# Mutating a minibinder against an Integrator subunit 1 protein

The target is the Integrator complex subunit 1 R4 domain-containing protein from Caenorhabditis.

Target sequence: MTDIDERKTRGGSQQRFLPNDQQAINDPISKLIYEYERAQRFSDRDLLDLIRKVERNNPERVSKAPKFVCQLLTHKSAPIRKSAFATCLLILVHPQSPRQMLLDAYRLALCNSNYQVTQYALSLLPQFVDACPEEANNLIKFGSIARNRLPAPTTNVEMYLSKAFTKAVQ

Starting binder: MALSEEQRITLEGIIDAIERALQREKNDDLGWLLNQFIKKIEDIGFELSEEIKEAYKEIKSGDYSDKRARELMRLILEELKEALKQ

Backbone model:
Amino acid sequence: MTDIDERKTRGGSQQRFLPNDQQAINDPISKLIYEYERAQRFSDRDLLDLIRKVERNNPERVSKAPKFVCQLLTHKSAPIRKSAFATCLLILVHPQSPRQMLLDAYRLALCNSNYQVTQYALSLLPQFVDACPEEANNLIKFGSIARNRLPAPTTNVEMYLSKAFTKAVQ
Amino acid sequence: MALSEEQRITLEGIIDAIERALQREKNDDLGWLLNQFIKKIEDIGFELSEEIKEAYKEIKSGDYSDKRARELMRLILEELKEALKQ
């Protein structure tokens, strides 16, 4: 059984990366993102399949996906959230990515009313600091606020904050 | 109108995020970011004023300036801060 999601579009450096994604890239994944955003009739299963395709296909991930990924960081489905966060971190490694958009969405995930979203976002704080060291102080501030909002002592929260601080001083 | 503890915590985080956005000289897409703030506020059940809702229609249509979006963010910020004083 062949998993279509394993096919990759090559040419990661061949596309222009624009903060405004209104310039369409006419490829299969970008078309699916457009269809999702217009109709919003995707099942969670179809949405998971789409975000996993974005995760695997670098050029579509950077040029058409940032807003799509940002919207999914707070999705109610844990597998969808996890793939969206992984994809967000993958996009952040590109110097032309819309870093502030991605980081703003991450900050909003840290203040989400669903504590499962907040806790998962917080567990990734060291990775976000590592990807964006110029934003480390602000990210640690939001992470500390998120820790203080959790209603009970969370497993490993102090470790995530400590790791993030250690990365920030490197 | 009494805010729940969950609403208060979330609004405090949104306030911090809006303040951060207003402090930046450049934003990748300020109109999109504004839409995300408004969606989060609505998701927790907080009702923004009719003035803000009307100004949001301009942003939603894509007819906005950076200055106009920042003005709306400041108005939202003031409404949220006032609501938290209760």

Every structure and outcome here comes from a model's prediction, not from an experiment.

## Step 1: L33G, F37L, K40I

Problem: Is the L33G, F37L, K40I variant predicted to bind better than, worse than or the same as the template, our best design so far?

Solution: Worse. In the template's helix 2, Leu33 rests against target Asp104, and Phe37 and Lys40 against target Leu108. The variant cannot be placed reliably. Smaller side chains may leave gaps, but no single mutation can be blamed.

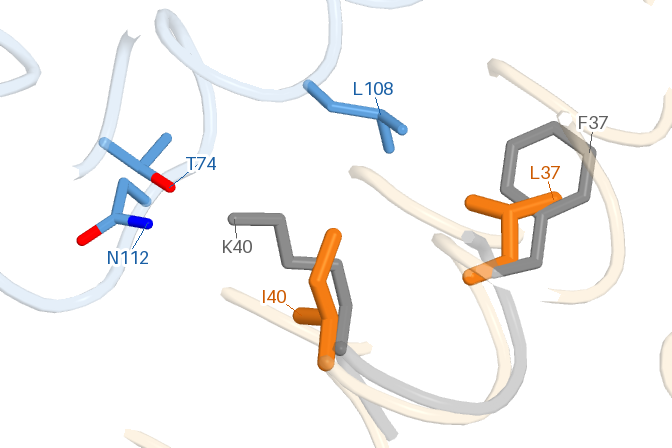
K40I and F37L laid onto the earlier pose, with old side chains gray, new ones orange and target Thr74, Leu108 and Asn112 blue. In every panel, a dashed line is a polar contact in that particular model; a bond that most other predictions lack is treated as absent in the text.

## Step 2: T10V

Problem: Does T10V leave predicted binding increased, decreased or unchanged?

Solution: Unchanged, so the template stays. Thr10, in binder helix 1, grazes target Cys111 and Ser113. The pose shifts, and valine grazes Cys111 and Arg149 instead. Such light contact probably makes the hydroxyl dispensable.

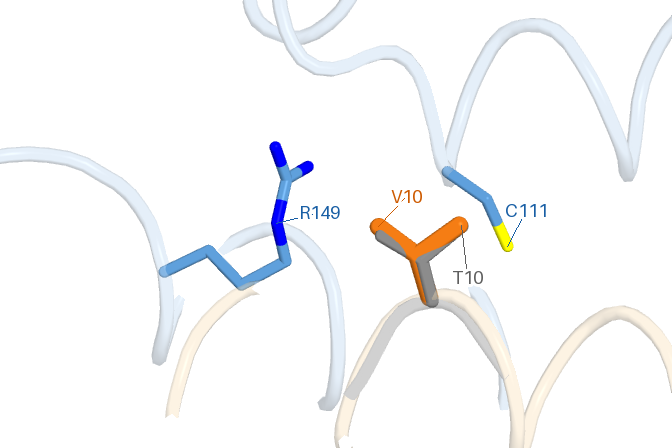
T10V near target Cys111 and Arg149, with the old binder laid onto the new pose.

## Step 3: W32D

Problem: Is W32D likely to reinforce the modelled interaction?

Solution: No, it likely undermines it. Trp32, in binder helix 2, lies against target Lys67, Cys70 and Met101. With aspartate, the binder's position is uncertain. A small, charged group is probably a poor substitute for a broad ring on this largely nonpolar patch.

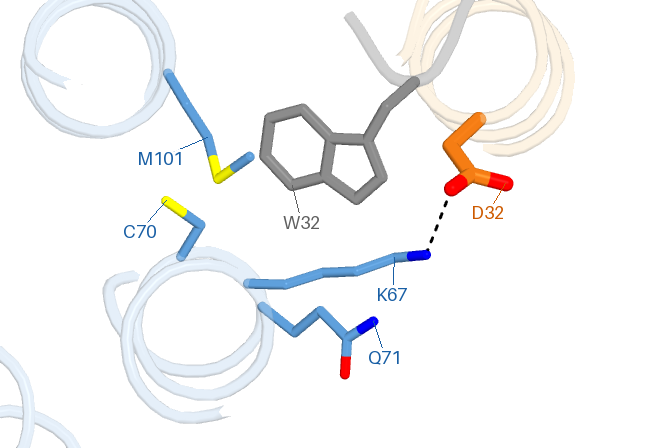
W32D beside target Lys67, Cys70 and Met101.

## Step 4: I9K

Problem: Does I9K enhance predicted affinity over the template?

Solution: No, it is comparable, and we keep the template. Ile9, in binder helix 1, leans on target Arg149. The lysine variant has no dependable pose, so contacts cannot explain the tie.

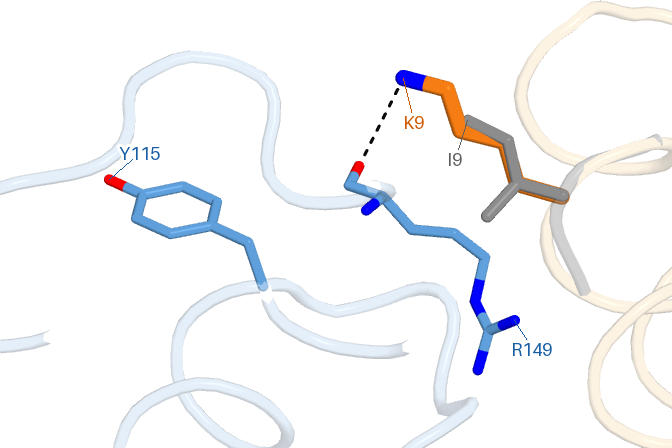
I9K near target Tyr115 and Arg149.

## Step 5: D16E

Problem: Is D16E expected to hurt binding?

Solution: No, it helps, and the variant becomes the template. Asp16, in binder helix 1, sits against target Phe142. Glutamate keeps that contact and adds a salt bridge to target Lys141. Its extra methylene plausibly brings the same negative charge within reach of the lysine.

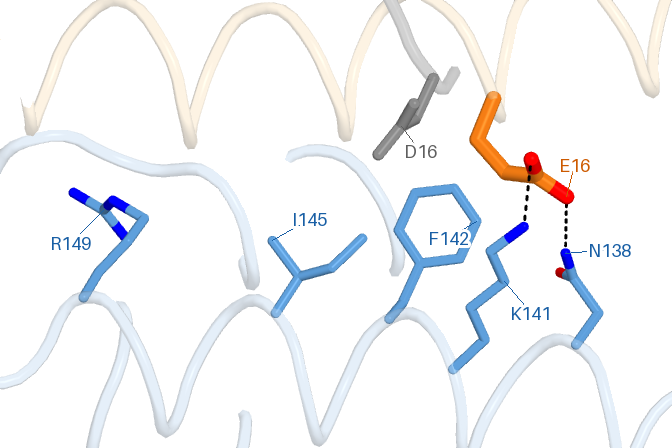
D16E with target Lys141, Phe142 and their neighbours.

## Step 6: I9F, A17G, R24K

Problem: Together, do I9F, A17G and R24K make predicted binding better, worse or the same?

Solution: Far worse. In the template, helix 1 residues Ile9 and Ala17 touch target Arg149 and, lightly, Phe142. The binder's loop residue Arg24 hydrogen-bonds to target Gln100 and forms a salt bridge with Asp104, despite nearby Arg107. The variant cannot be positioned with confidence. Glycine may loosen the helix, and lysine offers fewer hydrogen bonds than arginine, but the effects are inseparable.

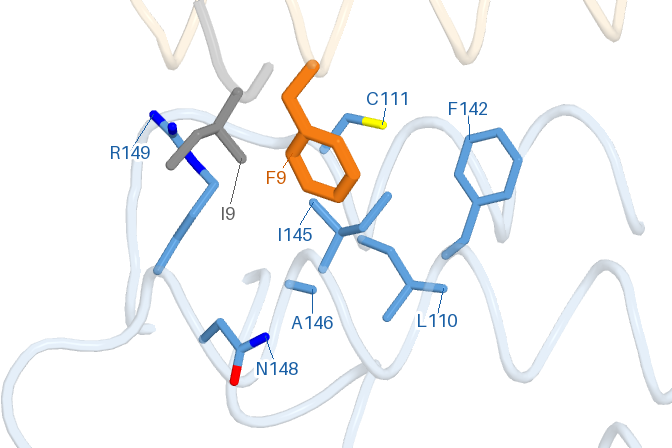
I9F near target Phe142, Ile145 and Arg149.

## Step 7: L33M

Problem: How would you classify predicted binding after L33M: increased, decreased or unchanged?

Solution: Greatly decreased. Binder Leu33 fits against target Asp104, whereas methionine yields no trustworthy placement. Both are hydrophobic, so leucine's compact, branched shape may be what matters.

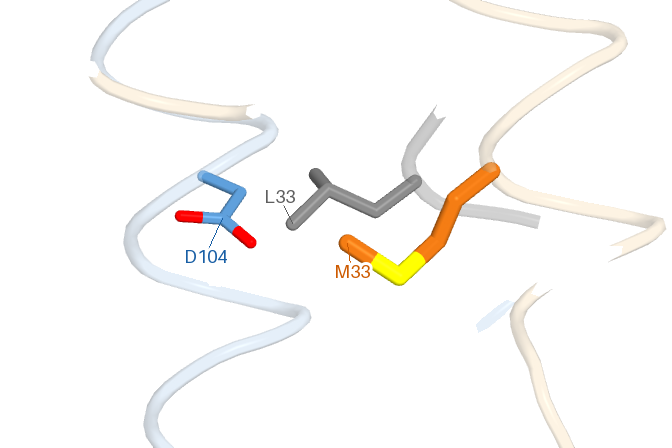
L33M beside target Asp104.

## Step 8: R20E

Problem: Is the modelled interaction likely to be reinforced by R20E?

Solution: Yes, greatly, and this is our new template. Arg20, in binder helix 1, forms a salt bridge with target Glu135 but sits near the like charge of target Arg107. Glutamate reverses this, nestling against Arg107 in a salt bridge while lying near Glu135. Both residues touch and hydrogen-bond to target Asn138. Pairing with Arg107, on a helix, apparently matters more than pairing with Glu135, on a loop.

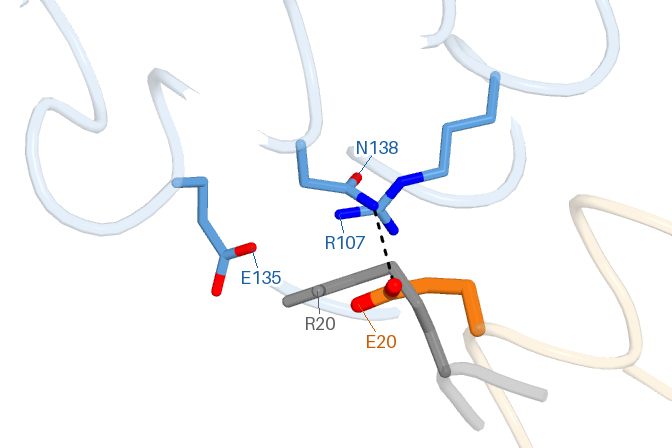
R20E among target Arg107, Glu135 and Asn138.

## Step 9: W32L

Problem: Does the W32L variant show enhanced predicted affinity?

Solution: No, it is sharply diminished. Binder Trp32 spans target Lys67, Cys70 and Met101, and with leucine the pose is unresolved. Since aspartate also loses here, the patch seems to need a large ring, beyond mere hydrophobicity.

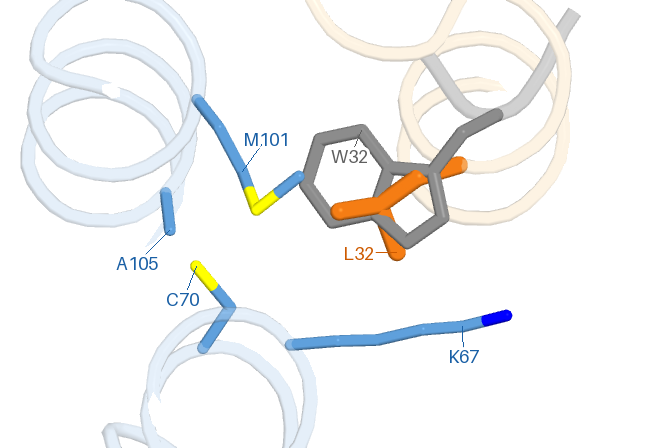
W32L near target Lys67, Cys70, Met101 and Ala105.

## Step 10: E6M

Problem: Does E6M hurt predicted binding?

Solution: No, it is essentially unchanged, and the template stands. Early in binder helix 1, Glu6 and Met6 both lie against Ser113 in a target loop. That contact apparently needs no charge.

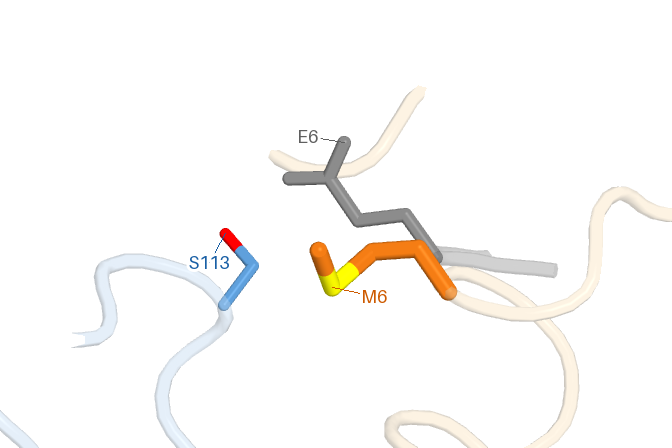
E6M beside target Ser113.

## Step 11: T10V

Problem: On the present template, is T10V predicted to be better, worse or the same?

Solution: About the same, so Thr10 stays. Threonine brushes target Cys111, Ser113 and Arg149. Valine settles against Arg149, and binder Glu6 gains a salt bridge to that arginine. New contacts need not bring a predicted gain.

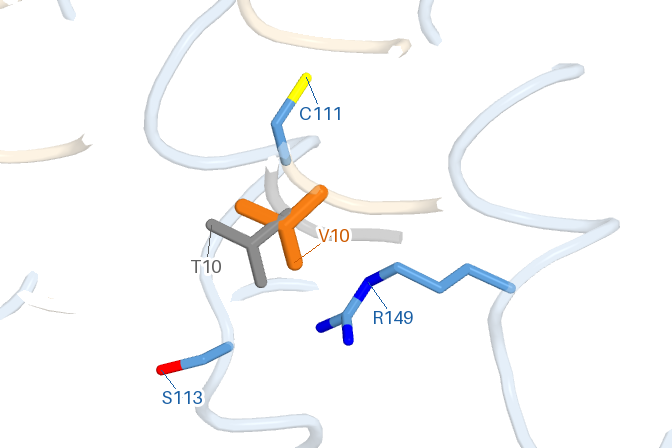
T10V with target Cys111, Ser113 and Arg149.

## Step 12: L33K

Problem: Would you class expected binding with L33K as increased, decreased or unchanged?

Solution: Steeply decreased. Binder Leu33 touches target Asp104, so lysine might seem to offer a salt bridge, yet no reliable pose emerges. As with methionine, a long, flexible chain may fit poorly where leucine sits.

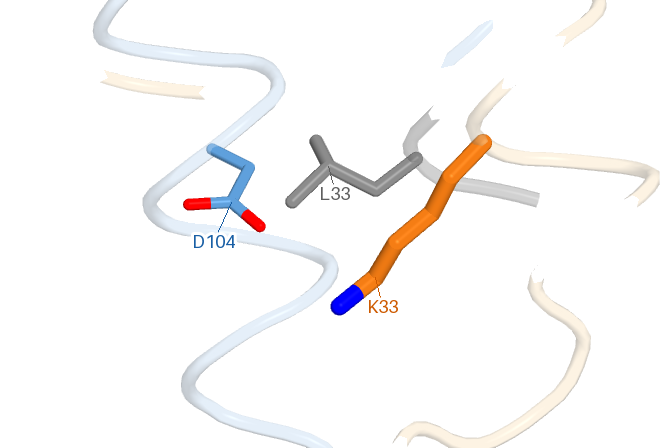
L33K next to target Asp104.

## Step 13: D29I

Problem: Is D29I likely to strengthen the modelled interaction?

Solution: No, it likely undermines it severely. Asp29, in the binder loop before helix 2, forms a salt bridge with target Lys67. Isoleucine cannot, and the variant's placement is uncertain. The lost charge pair is a plausible cause, though the loop's shape may also suffer.

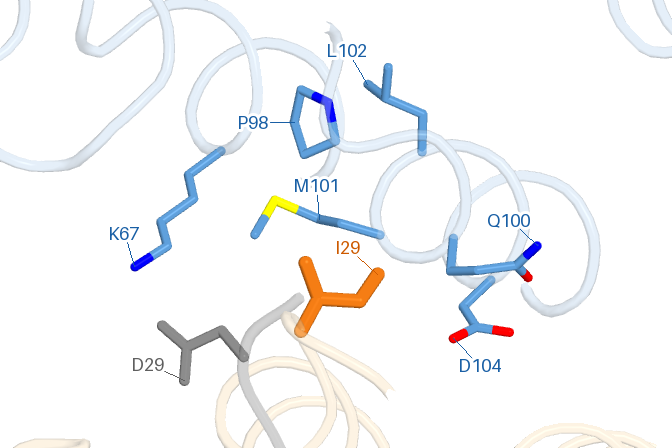
D29I laid onto the earlier pose, near target Lys67, Met101 and Asp104.

## Step 14: I9K, K40N, S61K

Problem: Do I9K, K40N and S61K together enhance predicted affinity?

Solution: Yes, and all three enter the template. Binder Lys9 leans on target Arg149, as isoleucine does. Lys40's hydrogen bond to target Thr74 gives way to Asn40's faint contact with target Leu108 and Asn112. Position 61, in binder helix 3, has no lasting target contact before or after. These contacts do not explain the gain. I9K alone is neutral on an earlier template, and no one mutation can take the credit.

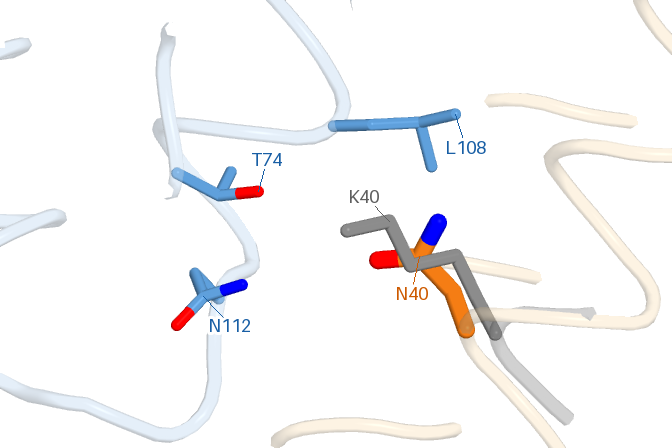
K40N near target Thr74, Leu108 and Asn112.

## Step 15: G13L

Problem: Is G13L predicted to hurt binding?

Solution: Yes, it hurts. Gly13, in binder helix 1, just reaches target Cys111, Phe142 and Ile145. Leucine presses against these and also Leu110 and Ala146. Binder Thr10 gains a hydrogen bond to target Arg149 and binder Ile14 meets Cys111, but binder Glu20 no longer nestles against target Arg107. The added bulk may wedge the helix out of its best fit.

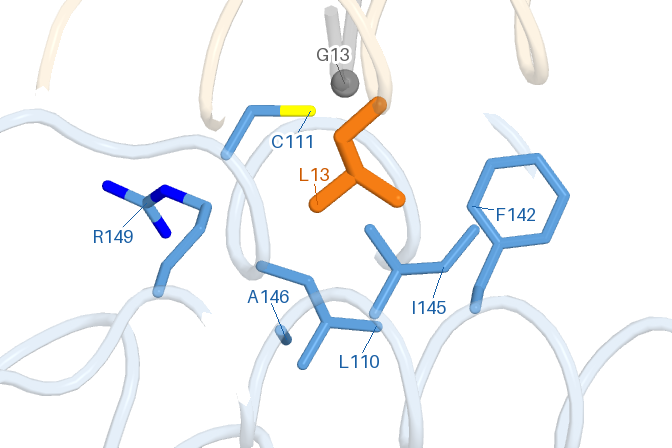
G13L among target Leu110, Cys111, Phe142, Ile145 and Ala146.

## Step 16: I14M, D28N, L33W

Problem: Is the I14M, D28N, L33W variant expected to bind better, worse or the same?

Solution: Far worse. In binder helix 1, Ile14 skims target Leu108 and Cys111, while methionine rests on Leu108. Trp33 extends leucine's contact with target Asp104 to Ala105 and Leu108. The binder's loop residue Asp28 touches target Pro98 and Met101 and hydrogen-bonds to the backbone of Arg99, Gln100 and Met101; asparagine holds none of these steadily.

The pose shifts. Binder Lys9 gains a hydrogen bond to the backbone of target Asn148, but binder Glu20 and Trp32 stop resting on target Asn138 and Met101, respectively. Either the lost loop anchor or tryptophan's bulk could contribute, but neither is tested alone.

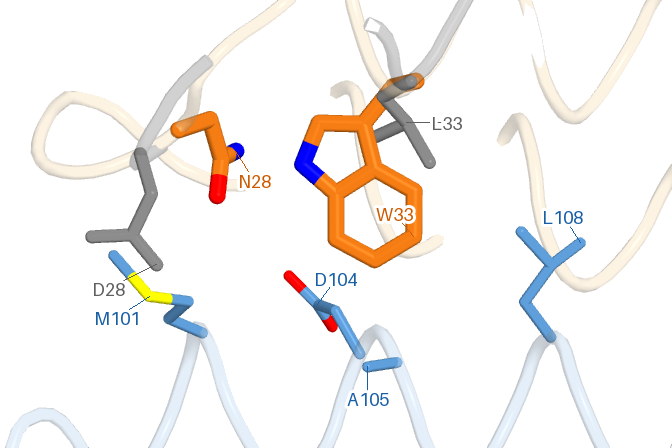
D28N and L33W near target Met101, Asp104, Ala105 and Leu108, with the old binder laid onto the new pose.

## Step 17: T10V

Problem: With Lys9 now beside it, does T10V leave predicted binding increased, decreased or unchanged?

Solution: Essentially unchanged, and the template is retained. Binder Thr10's light touches on target Cys111, Ser113 and Arg149 become firmer valine contacts with the latter two. These similarly shaped side chains appear interchangeable here.

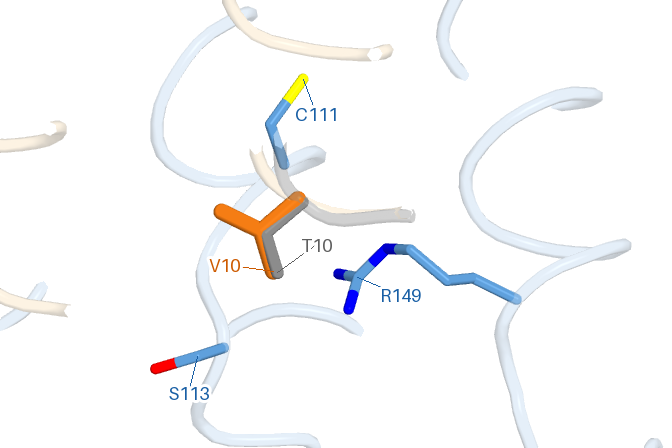
T10V beside target Cys111, Ser113 and Arg149.

## Step 18: D63P

Problem: Is D63P likely to reinforce the modelled interaction?

Solution: No, it likely leaves it as is, so the template stays. Neither aspartate nor proline at this binder loop position keeps contact with the target, which probably explains the indifference.

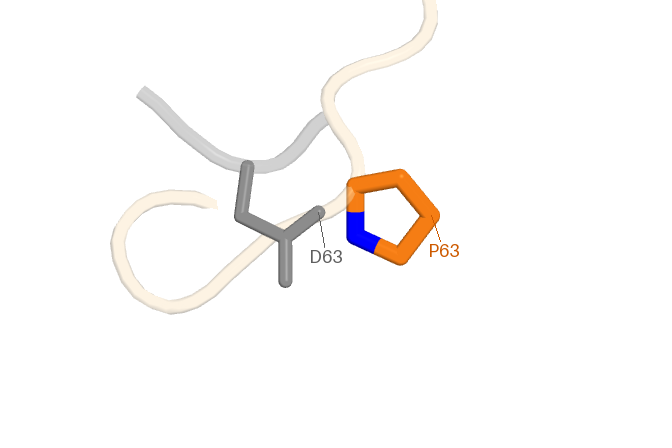
D63P, with no target residue close enough to draw.

## The resulting design

The best design is the template from step 14, carrying I9K, D16E, R20E, K40N and S61K. It is predicted to bind far better than the starting binder, with a confidently modelled interface.

Final binder: MALSEEQRKTLEGIIEAIEEALQREKNDDLGWLLNQFIKNIEDIGFELSEEIKEAYKEIKKGDYSDKRARELMRLILEELKEALKQ

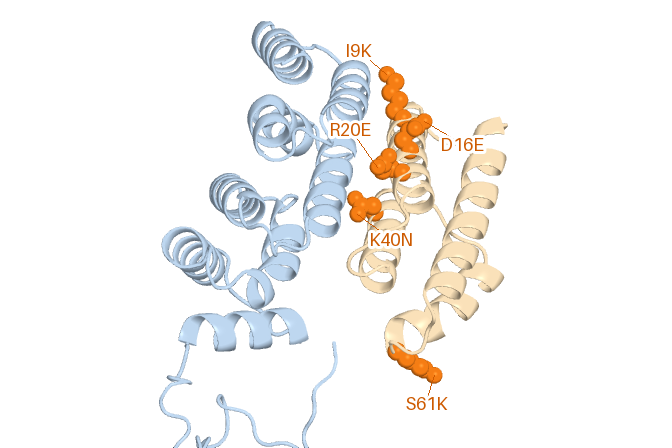
The final complex, with the target pale blue, the binder pale orange and side chains that differ from the start as orange spheres.

## What the target wants

On binder helix 1, the predictions favor glutamate at 16 and 20, pairing with target Lys141 and Arg107. They prefer glycine to bulky leucine at 13, and tolerate methionine at 6, lysine at 9 and valine at 10.

In the following loop, they favor keeping Asp29 opposite target Lys67. Binder Arg24 pairs with target Asp104, and binder Asp28 grips the target backbone from Arg99 to Met101. Both look worth preserving, as do binder Ala17 and Phe37 against target Phe142 and Leu108, although these four are mutated only in combinations.

On helix 2, the predictions favor tryptophan's broad ring at 32, over target Lys67, Cys70 and Met101, and leucine at 33, against target Asp104. They argue against shrinking Trp32, putting long, flexible chains at 33, making position 29 hydrophobic or placing arginine at 20.